User: The target is thioredoxin from an unclassified Agarivorans: MSESLIVICPSCNAGNRLPQSRIGEQAKCGKCSEALFKGEPIDTDEAGFARHIGGELLVIVDFWAPWCGPCKSMAPAYEQVGKQFAHQAQFLKVNTEEQQALAQRYQIRSIPTLMCFKSGKLLGQQAGALPAQAMQQWIEQFV

The starting antibody Fv, numbered sequentially along each chain, is: VH: QVQLQQSGAELMKPGASVKISCKATGYTLKYSIVAWVKQRPGHGLEWIGEILPLYGQINYNEKFKGKATFTADTSSNTAYMQLSSLTSEDSAVYYCARRPISEQGLDYWGQGTTLTVSS VL: DIQMTQTTSSLSASLGDRVTISCRASQDIFKQLNWYQQKPDGTVKLLIYYASKLQSGVPSRFSGSGSGTDYSLTISNLEQEDIATYFCQQEQRLSETFGGGTKLEIK

A model of the two together, with the target as the first chain:
């Protein structure tokens, strides 16, 4: 009794069907051979964003900007939490200076803002910089 | 120095419209929310809504949809609120206040604009 | 909408006193809670943001605390200039909402 799910490659955006039993292993992308579960946040554009949120893992998104002090202060916590959840969620970064259409579509009114997606569906959001412990607690409600 | 300078007091008749200005100096309006707040005597502070020029985003309190309209002119660094179909219930002091998109709290407020609606 | 309740509408206290003003949210607001001072002339200033962080230029006799649904503003060593009305405000969800205010008078 194995179920499978679609995991989007963090390196090349290719879809990879994996059995549930392979989640947590050192799985590699069938197209580019890069690791599927890096736990590193991925800088993405509109096309990559759309591709990743359509996958079957949880997707956490950090909407940020380079001039935003609190965004930069949160970045280490986002990287740390990304490692903790590497096999449960993918972590994206959307630079709102470069991706203003996404910021408008998702009605971003403060930065940083975290959003959580699964299978194209927005599950929740949280505005403001979070320390690692609060960020972990916020994500746990969706796993 | 960050300042928000509002237009002066208004005396209006019922059914009219009024446009209140909020000129920002000492920062660039585009990157901040401008919130609008109503205060009637004995009613505290009531959030009317906000505009964020950076993303062209406007949010209204449901209570004020159809009553208030927000615009911003980034070239003059000025935000505007228009109130339509005025009634005596619109008599109040109106504030603009800013929140930089990367910060928390309404850190600077205008001096207030008194609107009186009477027959 | 998230309702913000300040149960005390007015307070009287003496110069030098310590005063605590309470604010309760109808649901968890994750410390997205701000405190404002409105002077009798109508001037409004941000005092505290994110429940406990002191705004630049605000005297250190002001402090904020709380989490979840329960928050407070403490003013130590009251001074004459502290005659004002104090409002809490949540910015966790739209529409943003203010507490009803607490008017502070000095005896």

Advisor: All structures and outcomes here are computed predictions, and none has been tested by experiment.

User: The first trial pairs E50Y in the heavy chain (HC) with Q92L in the light chain (LC). What happens?

Advisor: The variant scores far below the starting design. HC Glu50 in CDR-H2 originally forms a salt bridge with target Arg109, and LC Gln92 in CDR-L3 hydrogen-bonds to target Gln126. Tyrosine lacks the charge and leucine lacks the polar group, so either loss could matter, but the variant cannot be placed reliably on the target.

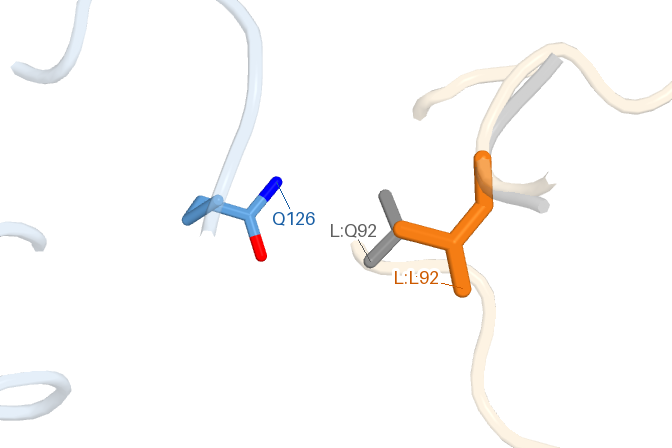
LC Q92L is overlaid on the earlier pose near target Gln126, with the old side chain gray, the new one orange and the target blue. The close-ups each come from a single predicted structure, whose polar contacts are dashed; the text counts only contacts that most of the models share.

User: What about HC I33T with HC S102R?

Advisor: Predicted affinity is far lower. HC Ile33 in CDR-H1 rests against target Arg109, while HC Ser102 in CDR-H3 touches target Cys68. Threonine offers less nonpolar surface and arginine may be too bulky, though both ideas are guesses without a dependable model of the new complex.

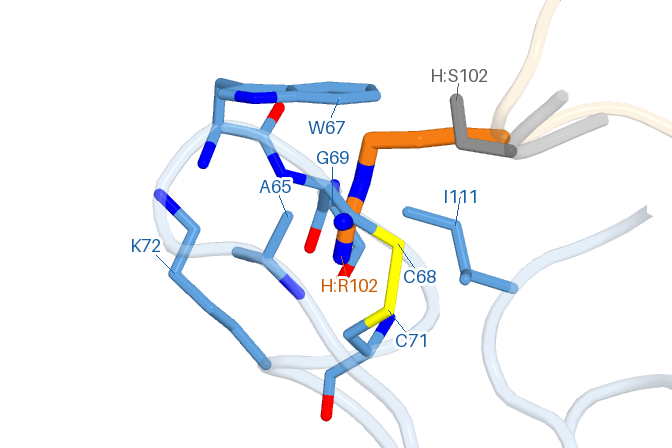
HC S102R is overlaid on the earlier pose near target Trp67, Cys68, Cys71 and Lys72.

User: How does HC I101H with LC L94Y fare?

Advisor: It ranks far lower than the start. HC Ile101 in CDR-H3 nestles among target Trp67, Arg109, Ser110 and Ile111, and its backbone hydrogen-bonds to that of Ile111. LC Leu94 in CDR-L3 lies against target Arg109. The new binding geometry is uncertain, but rigid rings may fit poorly where these aliphatic side chains sit.

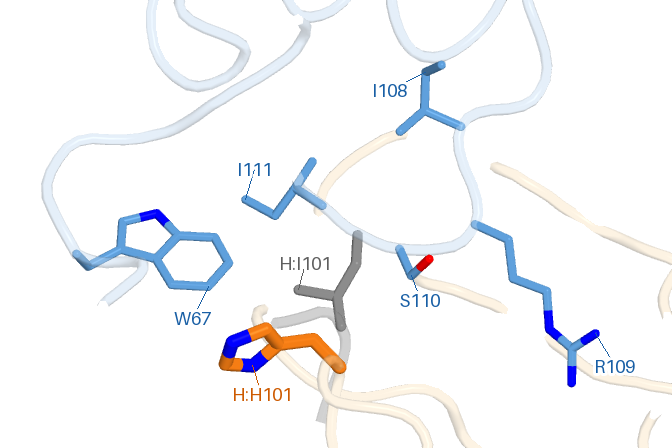
HC I101H is shown with target Trp67, Arg109, Ser110 and Ile111.

User: And HC I101Q with HC S102L?

Advisor: This pair also scores far below the start, with no trustworthy placement. Glutamine puts a polar amide where HC Ile101 meets target Trp67 and Ile111, and leucine adds bulk where HC Ser102 meets target Cys68. Either could unsettle CDR-H3.

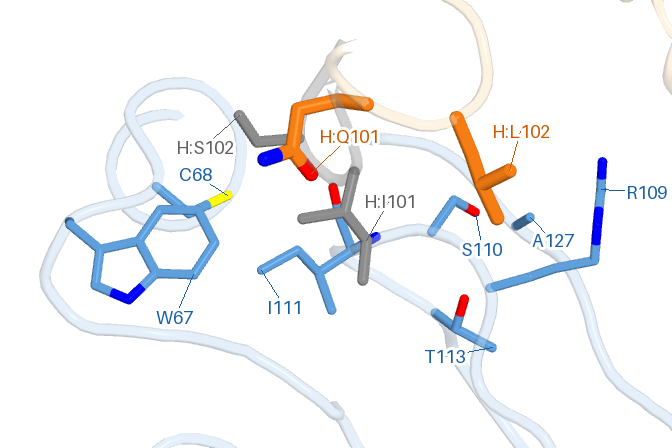
HC I101Q and HC S102L are overlaid on the earlier pose near target Trp67, Cys68, Arg109 and Ile111.

User: What does HC Q57I do by itself?

Advisor: Predicted affinity is higher, and this becomes the current lead. In CDR-H2, HC Gln57 touches target Gln107, whereas isoleucine reaches both Gln104 and Gln107. The HC Gly56 backbone also gains a hydrogen bond to target Gln104, although LC Gln32 loses one to the backbone of target Ala127. The branched side chain plausibly seats the loop better against the target helix.

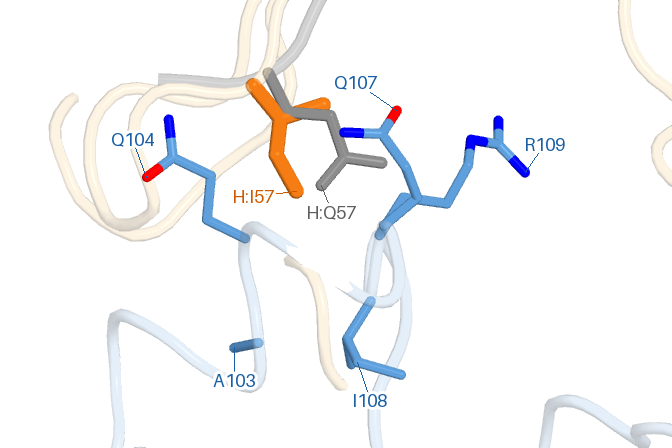
HC Q57I is shown with target Ala103, Gln104 and Gln107.

User: On that background, what comes of HC L54D with LC E96D?

Advisor: The design ranks far lower than the current lead. HC Leu54 in CDR-H2 leans on target Trp67, but aspartate finds no consistent partner. LC Glu96 in CDR-L3 forms a salt bridge with target Arg109, while the shorter aspartate pairs with target Arg17 instead. The binder shifts, and HC Tyr55 leaves target Gln100, so the new bridge apparently cannot repay the losses.

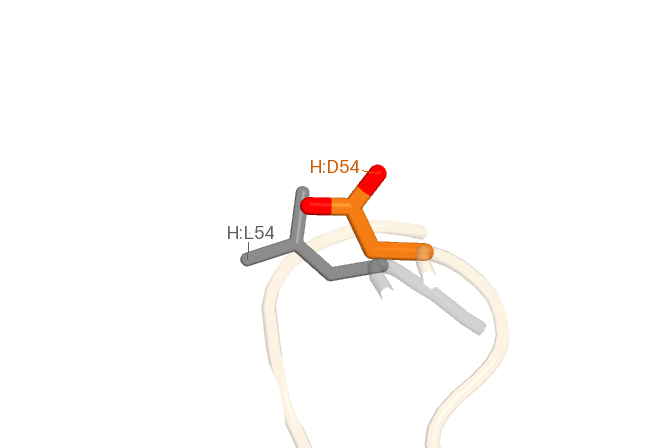
HC L54D is shown with the old binder overlaid on the new pose and no target residue close enough to draw.

User: How about HC I57L with LC L94V?

Advisor: Predicted affinity is about the same, so the current lead stays. HC Leu57 keeps target Gln107 and trades Gln104 for Arg109. LC Val94 touches target Arg109 just as leucine does. Both positions seem to tolerate a modest change of aliphatic shape.

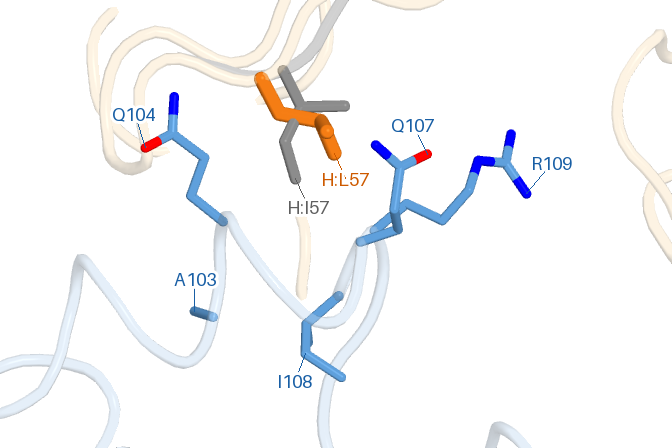
HC I57L is shown with target Gln104, Gln107 and Arg109.

User: What is the effect of HC S102D alone?

Advisor: It scores about level with the current lead and is not kept. Aspartate retains serine's contact with target Cys68 and adds Trp67. It forms no salt bridge, which may be why the extra contact brings no clear benefit.

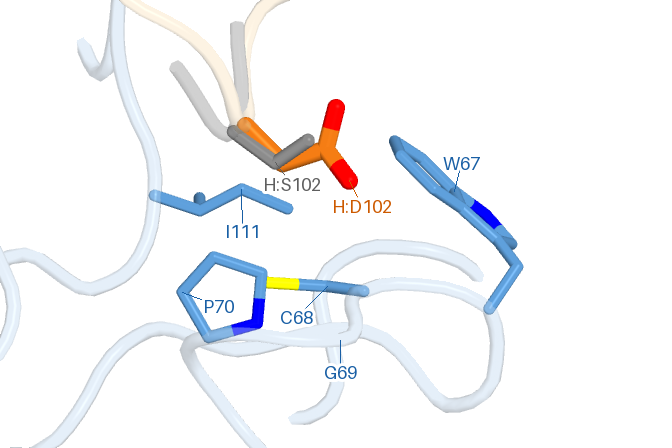
HC S102D is shown with target Trp67, Cys68 and Pro70.

User: And HC N59D with HC S102N?

Advisor: That combination scores far below the current lead. HC Asn59 in CDR-H2 only grazes target Gln107 and Arg109. Aspartate there forms a salt bridge with Arg109, but LC Glu96 loses its own, and HC Arg99 no longer sits near that target arginine. HC Asn102 touches target Trp67 and Cys68, like the tolerated aspartate. Rearranged charges around target Arg109 are therefore a possible cause, though the trial isolates neither substitution.

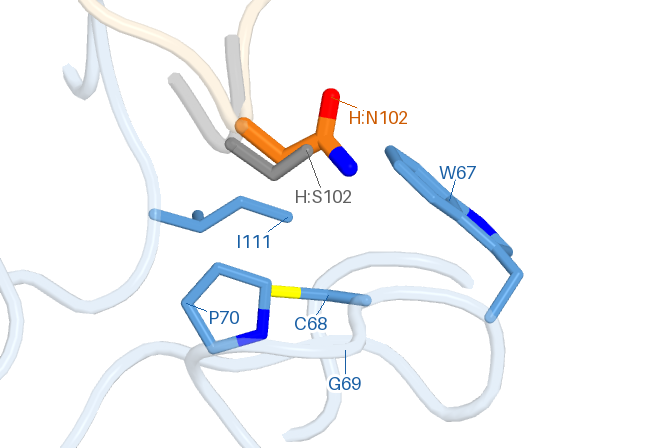
HC S102N is shown with target Trp67, Cys68 and Pro70.

User: Where does HC Y55S with HC R99D land?

Advisor: It ranks far lower, and its position on the target is unresolved. HC Tyr55 in CDR-H2 hydrogen-bonds to target Thr96 and lies against Gln100, Ala103, Gln104 and Ile108, a surface serine is too small to cover. HC Arg99 in CDR-H3 sits near the like-charged target Arg109, so aspartate looks attractive on paper. Either that reversal does not help, or losing the ring outweighs it.

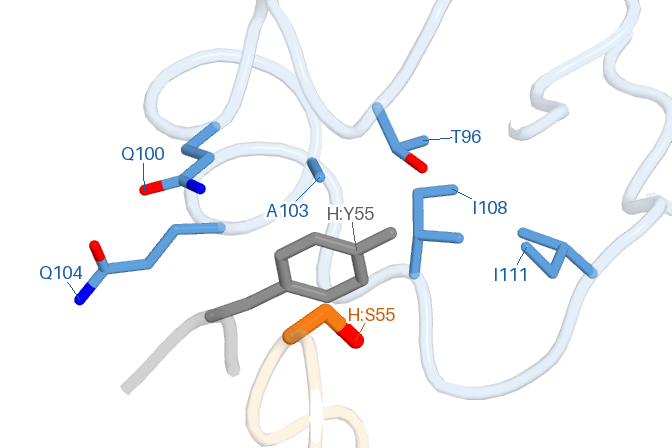
HC Y55S is shown with target Thr96, Gln100, Ala103 and Ile108.

User: What happens with HC L52Y and HC R99K?

Advisor: Predicted affinity is far lower, with no reliable complex to inspect. HC Leu52 in CDR-H2 only brushes target Ile108 and Arg109, yet there may be too little room for tyrosine. Lysine keeps the charge of HC Arg99 near target Arg109 but changes its shape and hydrogen bonding. The contacts do not settle the cause.

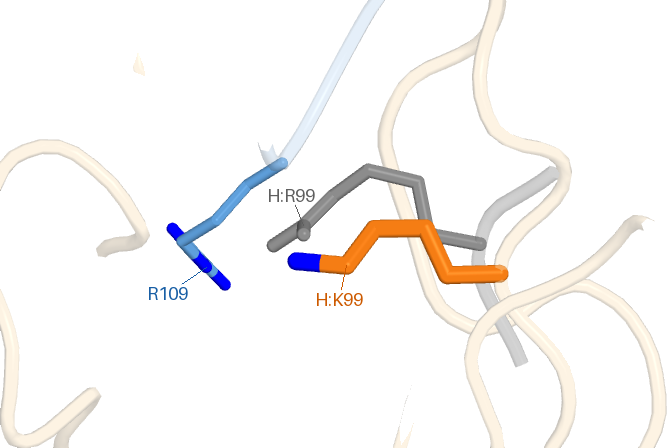
HC R99K is shown with target Arg109.

User: How does HC I101E with LC E91D compare?

Advisor: It scores far below the current lead and has no well-defined pose. Glutamate would bring a charge into the largely nonpolar site that HC Ile101 occupies by target Trp67 and Ile111, which is probably costly. LC Glu91 in CDR-L3 has only marginal contact with target Arg109, but shortening it may contribute too.

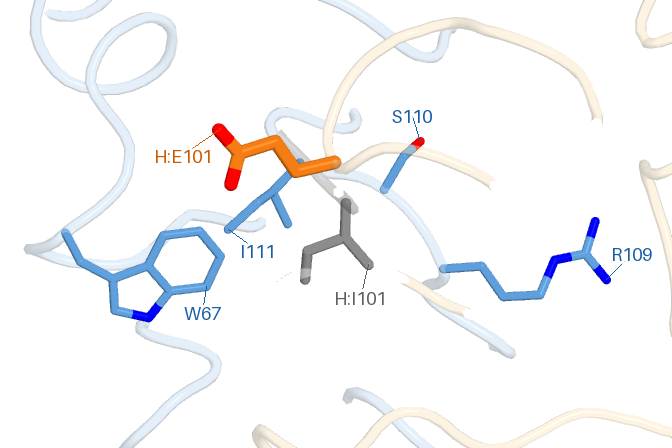
HC I101E is shown with target Trp67, Arg109, Ser110 and Ile111.

User: What about HC Y31R with HC G56S?

Advisor: This design ranks higher and becomes the current lead. In CDR-H1, HC Arg31 preserves tyrosine's contact with target Trp67 and adds a salt bridge to target Glu97. HC Ser56 keeps glycine's backbone hydrogen bond to target Gln104, while HC Leu54 moves from target Trp67 to Glu97 and Gln100. Arginine's long, charged side chain seems suited to an aromatic ring beside an acid, although serine may share the credit.

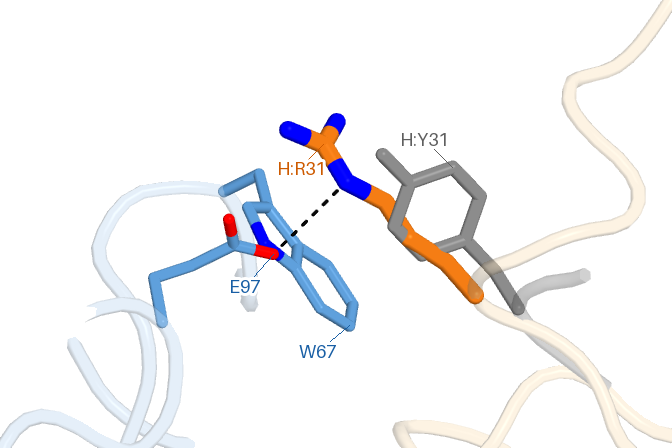
HC Y31R is shown with target Trp67 and Glu97.

User: From there, what do HC Y55R and LC L94G do?

Advisor: Predicted affinity is lower. HC Arg55 still hydrogen-bonds to target Thr96 and touches Ala103, but gives up tyrosine's packing against Gln100, Gln104 and Ile108. LC Gly94 loses most of leucine's contact with target Arg109. The binder shifts, costing HC Ser56 its hydrogen bond and HC Leu54 its packing. HC Glu50 and HC Leu52 settle against target Arg109 and HC Arg99 hydrogen-bonds to target Ser110, apparently without making up the difference.

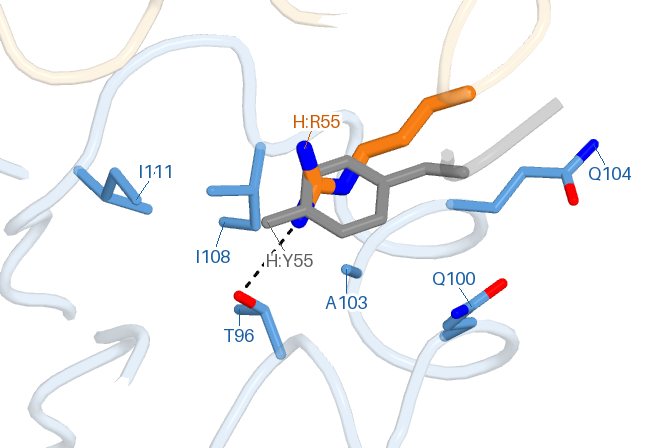
HC Y55R is shown with target Thr96, Ala103, Gln104 and Ile108.

User: And HC L54N with HC N59Y?

Advisor: The pair scores below the current lead. HC Asn54 replaces leucine's packing against target Glu97 and Gln100 with a hydrogen bond to Glu97. HC Tyr59 makes no lasting contact where asparagine skims target Gln107 and Arg109. HC Arg31 also loses its salt bridge to target Glu97, and HC Tyr55 leaves target Ile108. The new hydrogen bond may come at the expense of more useful interactions.

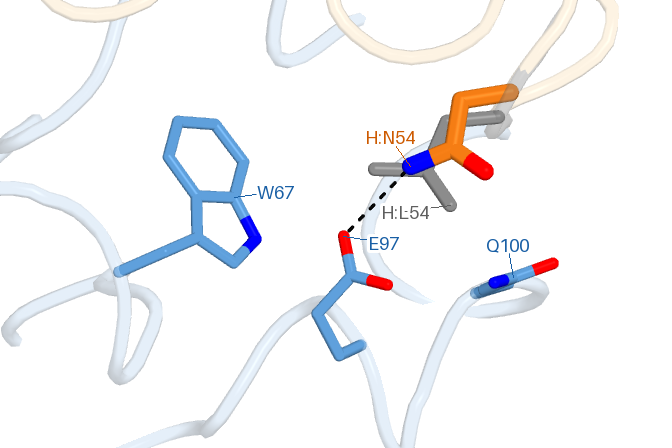
HC L54N is shown with target Trp67, Glu97 and Gln100.

User: How does HC L52I with HC I101L fare?

Advisor: It scores above the current lead and replaces it. HC Ile52 sits against target Arg109, which leucine hardly reaches. HC Leu101 retains isoleucine's contacts with target Trp67, Arg109 and Ile111, including the backbone hydrogen bond. HC Ser102 gains target Pro70, while HC Leu54 loses target Glu97 and HC Tyr55 loses target Gln100 and Gln104. Both substitutions alter only branching, so a better fit is the likely explanation, though their shares are unknown.

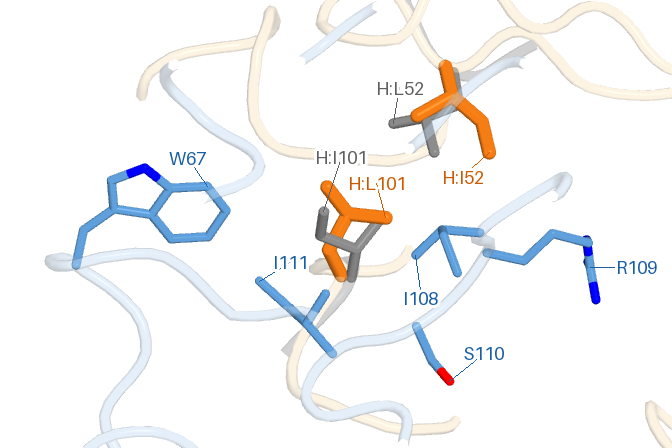
HC I101L and HC L52I are shown with target Trp67, Ile108, Arg109 and Ile111.

User: What does LC E96Y do?

Advisor: It ranks about the same and is not carried forward. Tyrosine exchanges the salt bridge to target Arg109 for a hydrogen bond and packing with the same residue, while HC Ser102 loses target Cys68. A negative charge thus seems dispensable at LC position 96 if the replacement still engages that arginine.

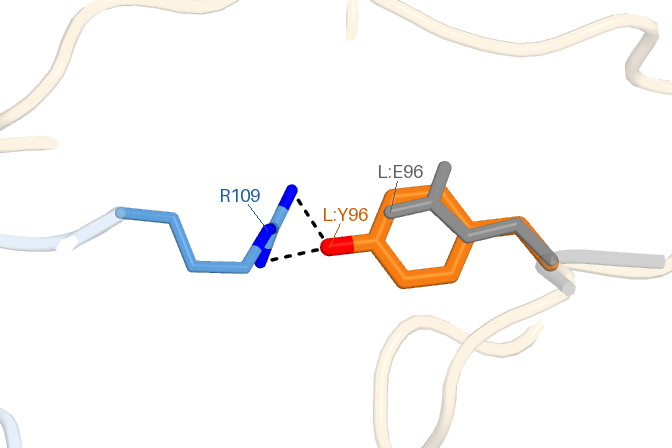
LC E96Y is shown with target Arg109.

User: Which design is best overall?

Advisor: The one carrying HC Y31R, L52I, G56S, Q57I and I101L, with an unchanged LC. Its predicted affinity is far higher than that of the start, and its interface is modelled with confidence.

Its sequence is: VH: QVQLQQSGAELMKPGASVKISCKATGYTLKRSIVAWVKQRPGHGLEWIGEIIPLYSIINYNEKFKGKATFTADTSSNTAYMQLSSLTSEDSAVYYCARRPLSEQGLDYWGQGTTLTVSS VL: DIQMTQTTSSLSASLGDRVTISCRASQDIFKQLNWYQQKPDGTVKLLIYYASKLQSGVPSRFSGSGSGTDYSLTISNLEQEDIATYFCQQEQRLSETFGGGTKLEIK

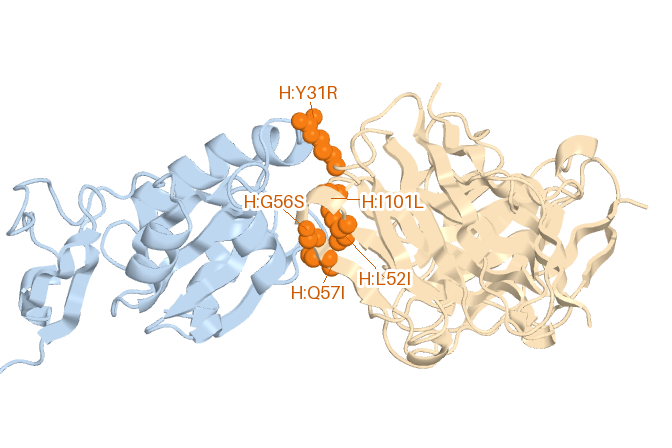
The final complex is shown with the target pale blue, the binder pale orange and the side chains that differ from the start as orange spheres.

User: What does this target want from a binder?

Advisor: The predictions favor surrounding target Arg109 with both polar partners and aliphatic side chains. HC Glu50 and LC Glu96 supply salt bridges, while HC Ile33, HC Ile52, HC Leu101 and LC Leu94 supply packing. Leucine or isoleucine at HC position 101 also meets target Trp67 and Ile111, with a backbone hydrogen bond to the latter.

Around the target helix, they favor an aromatic HC Tyr55 by target Thr96, Ala103 and Ile108, a small HC residue 56 whose backbone bonds to target Gln104, and an aliphatic HC residue 57 against target Gln107. HC Arg31 spans target Trp67 and Glu97, with the nonpolar HC Leu54 on target Trp67 and Gln100. Tyrosine is tolerated at LC position 96, as is aspartate at HC position 102.

They disfavor designs with polar or charged residues at HC positions 54 or 101, no ring at HC 55, tyrosine at HC 50 or 52, much more bulk at HC 102, or an extra acid at HC 59. Each of those warnings comes from paired substitutions, so the individual blame remains uncertain.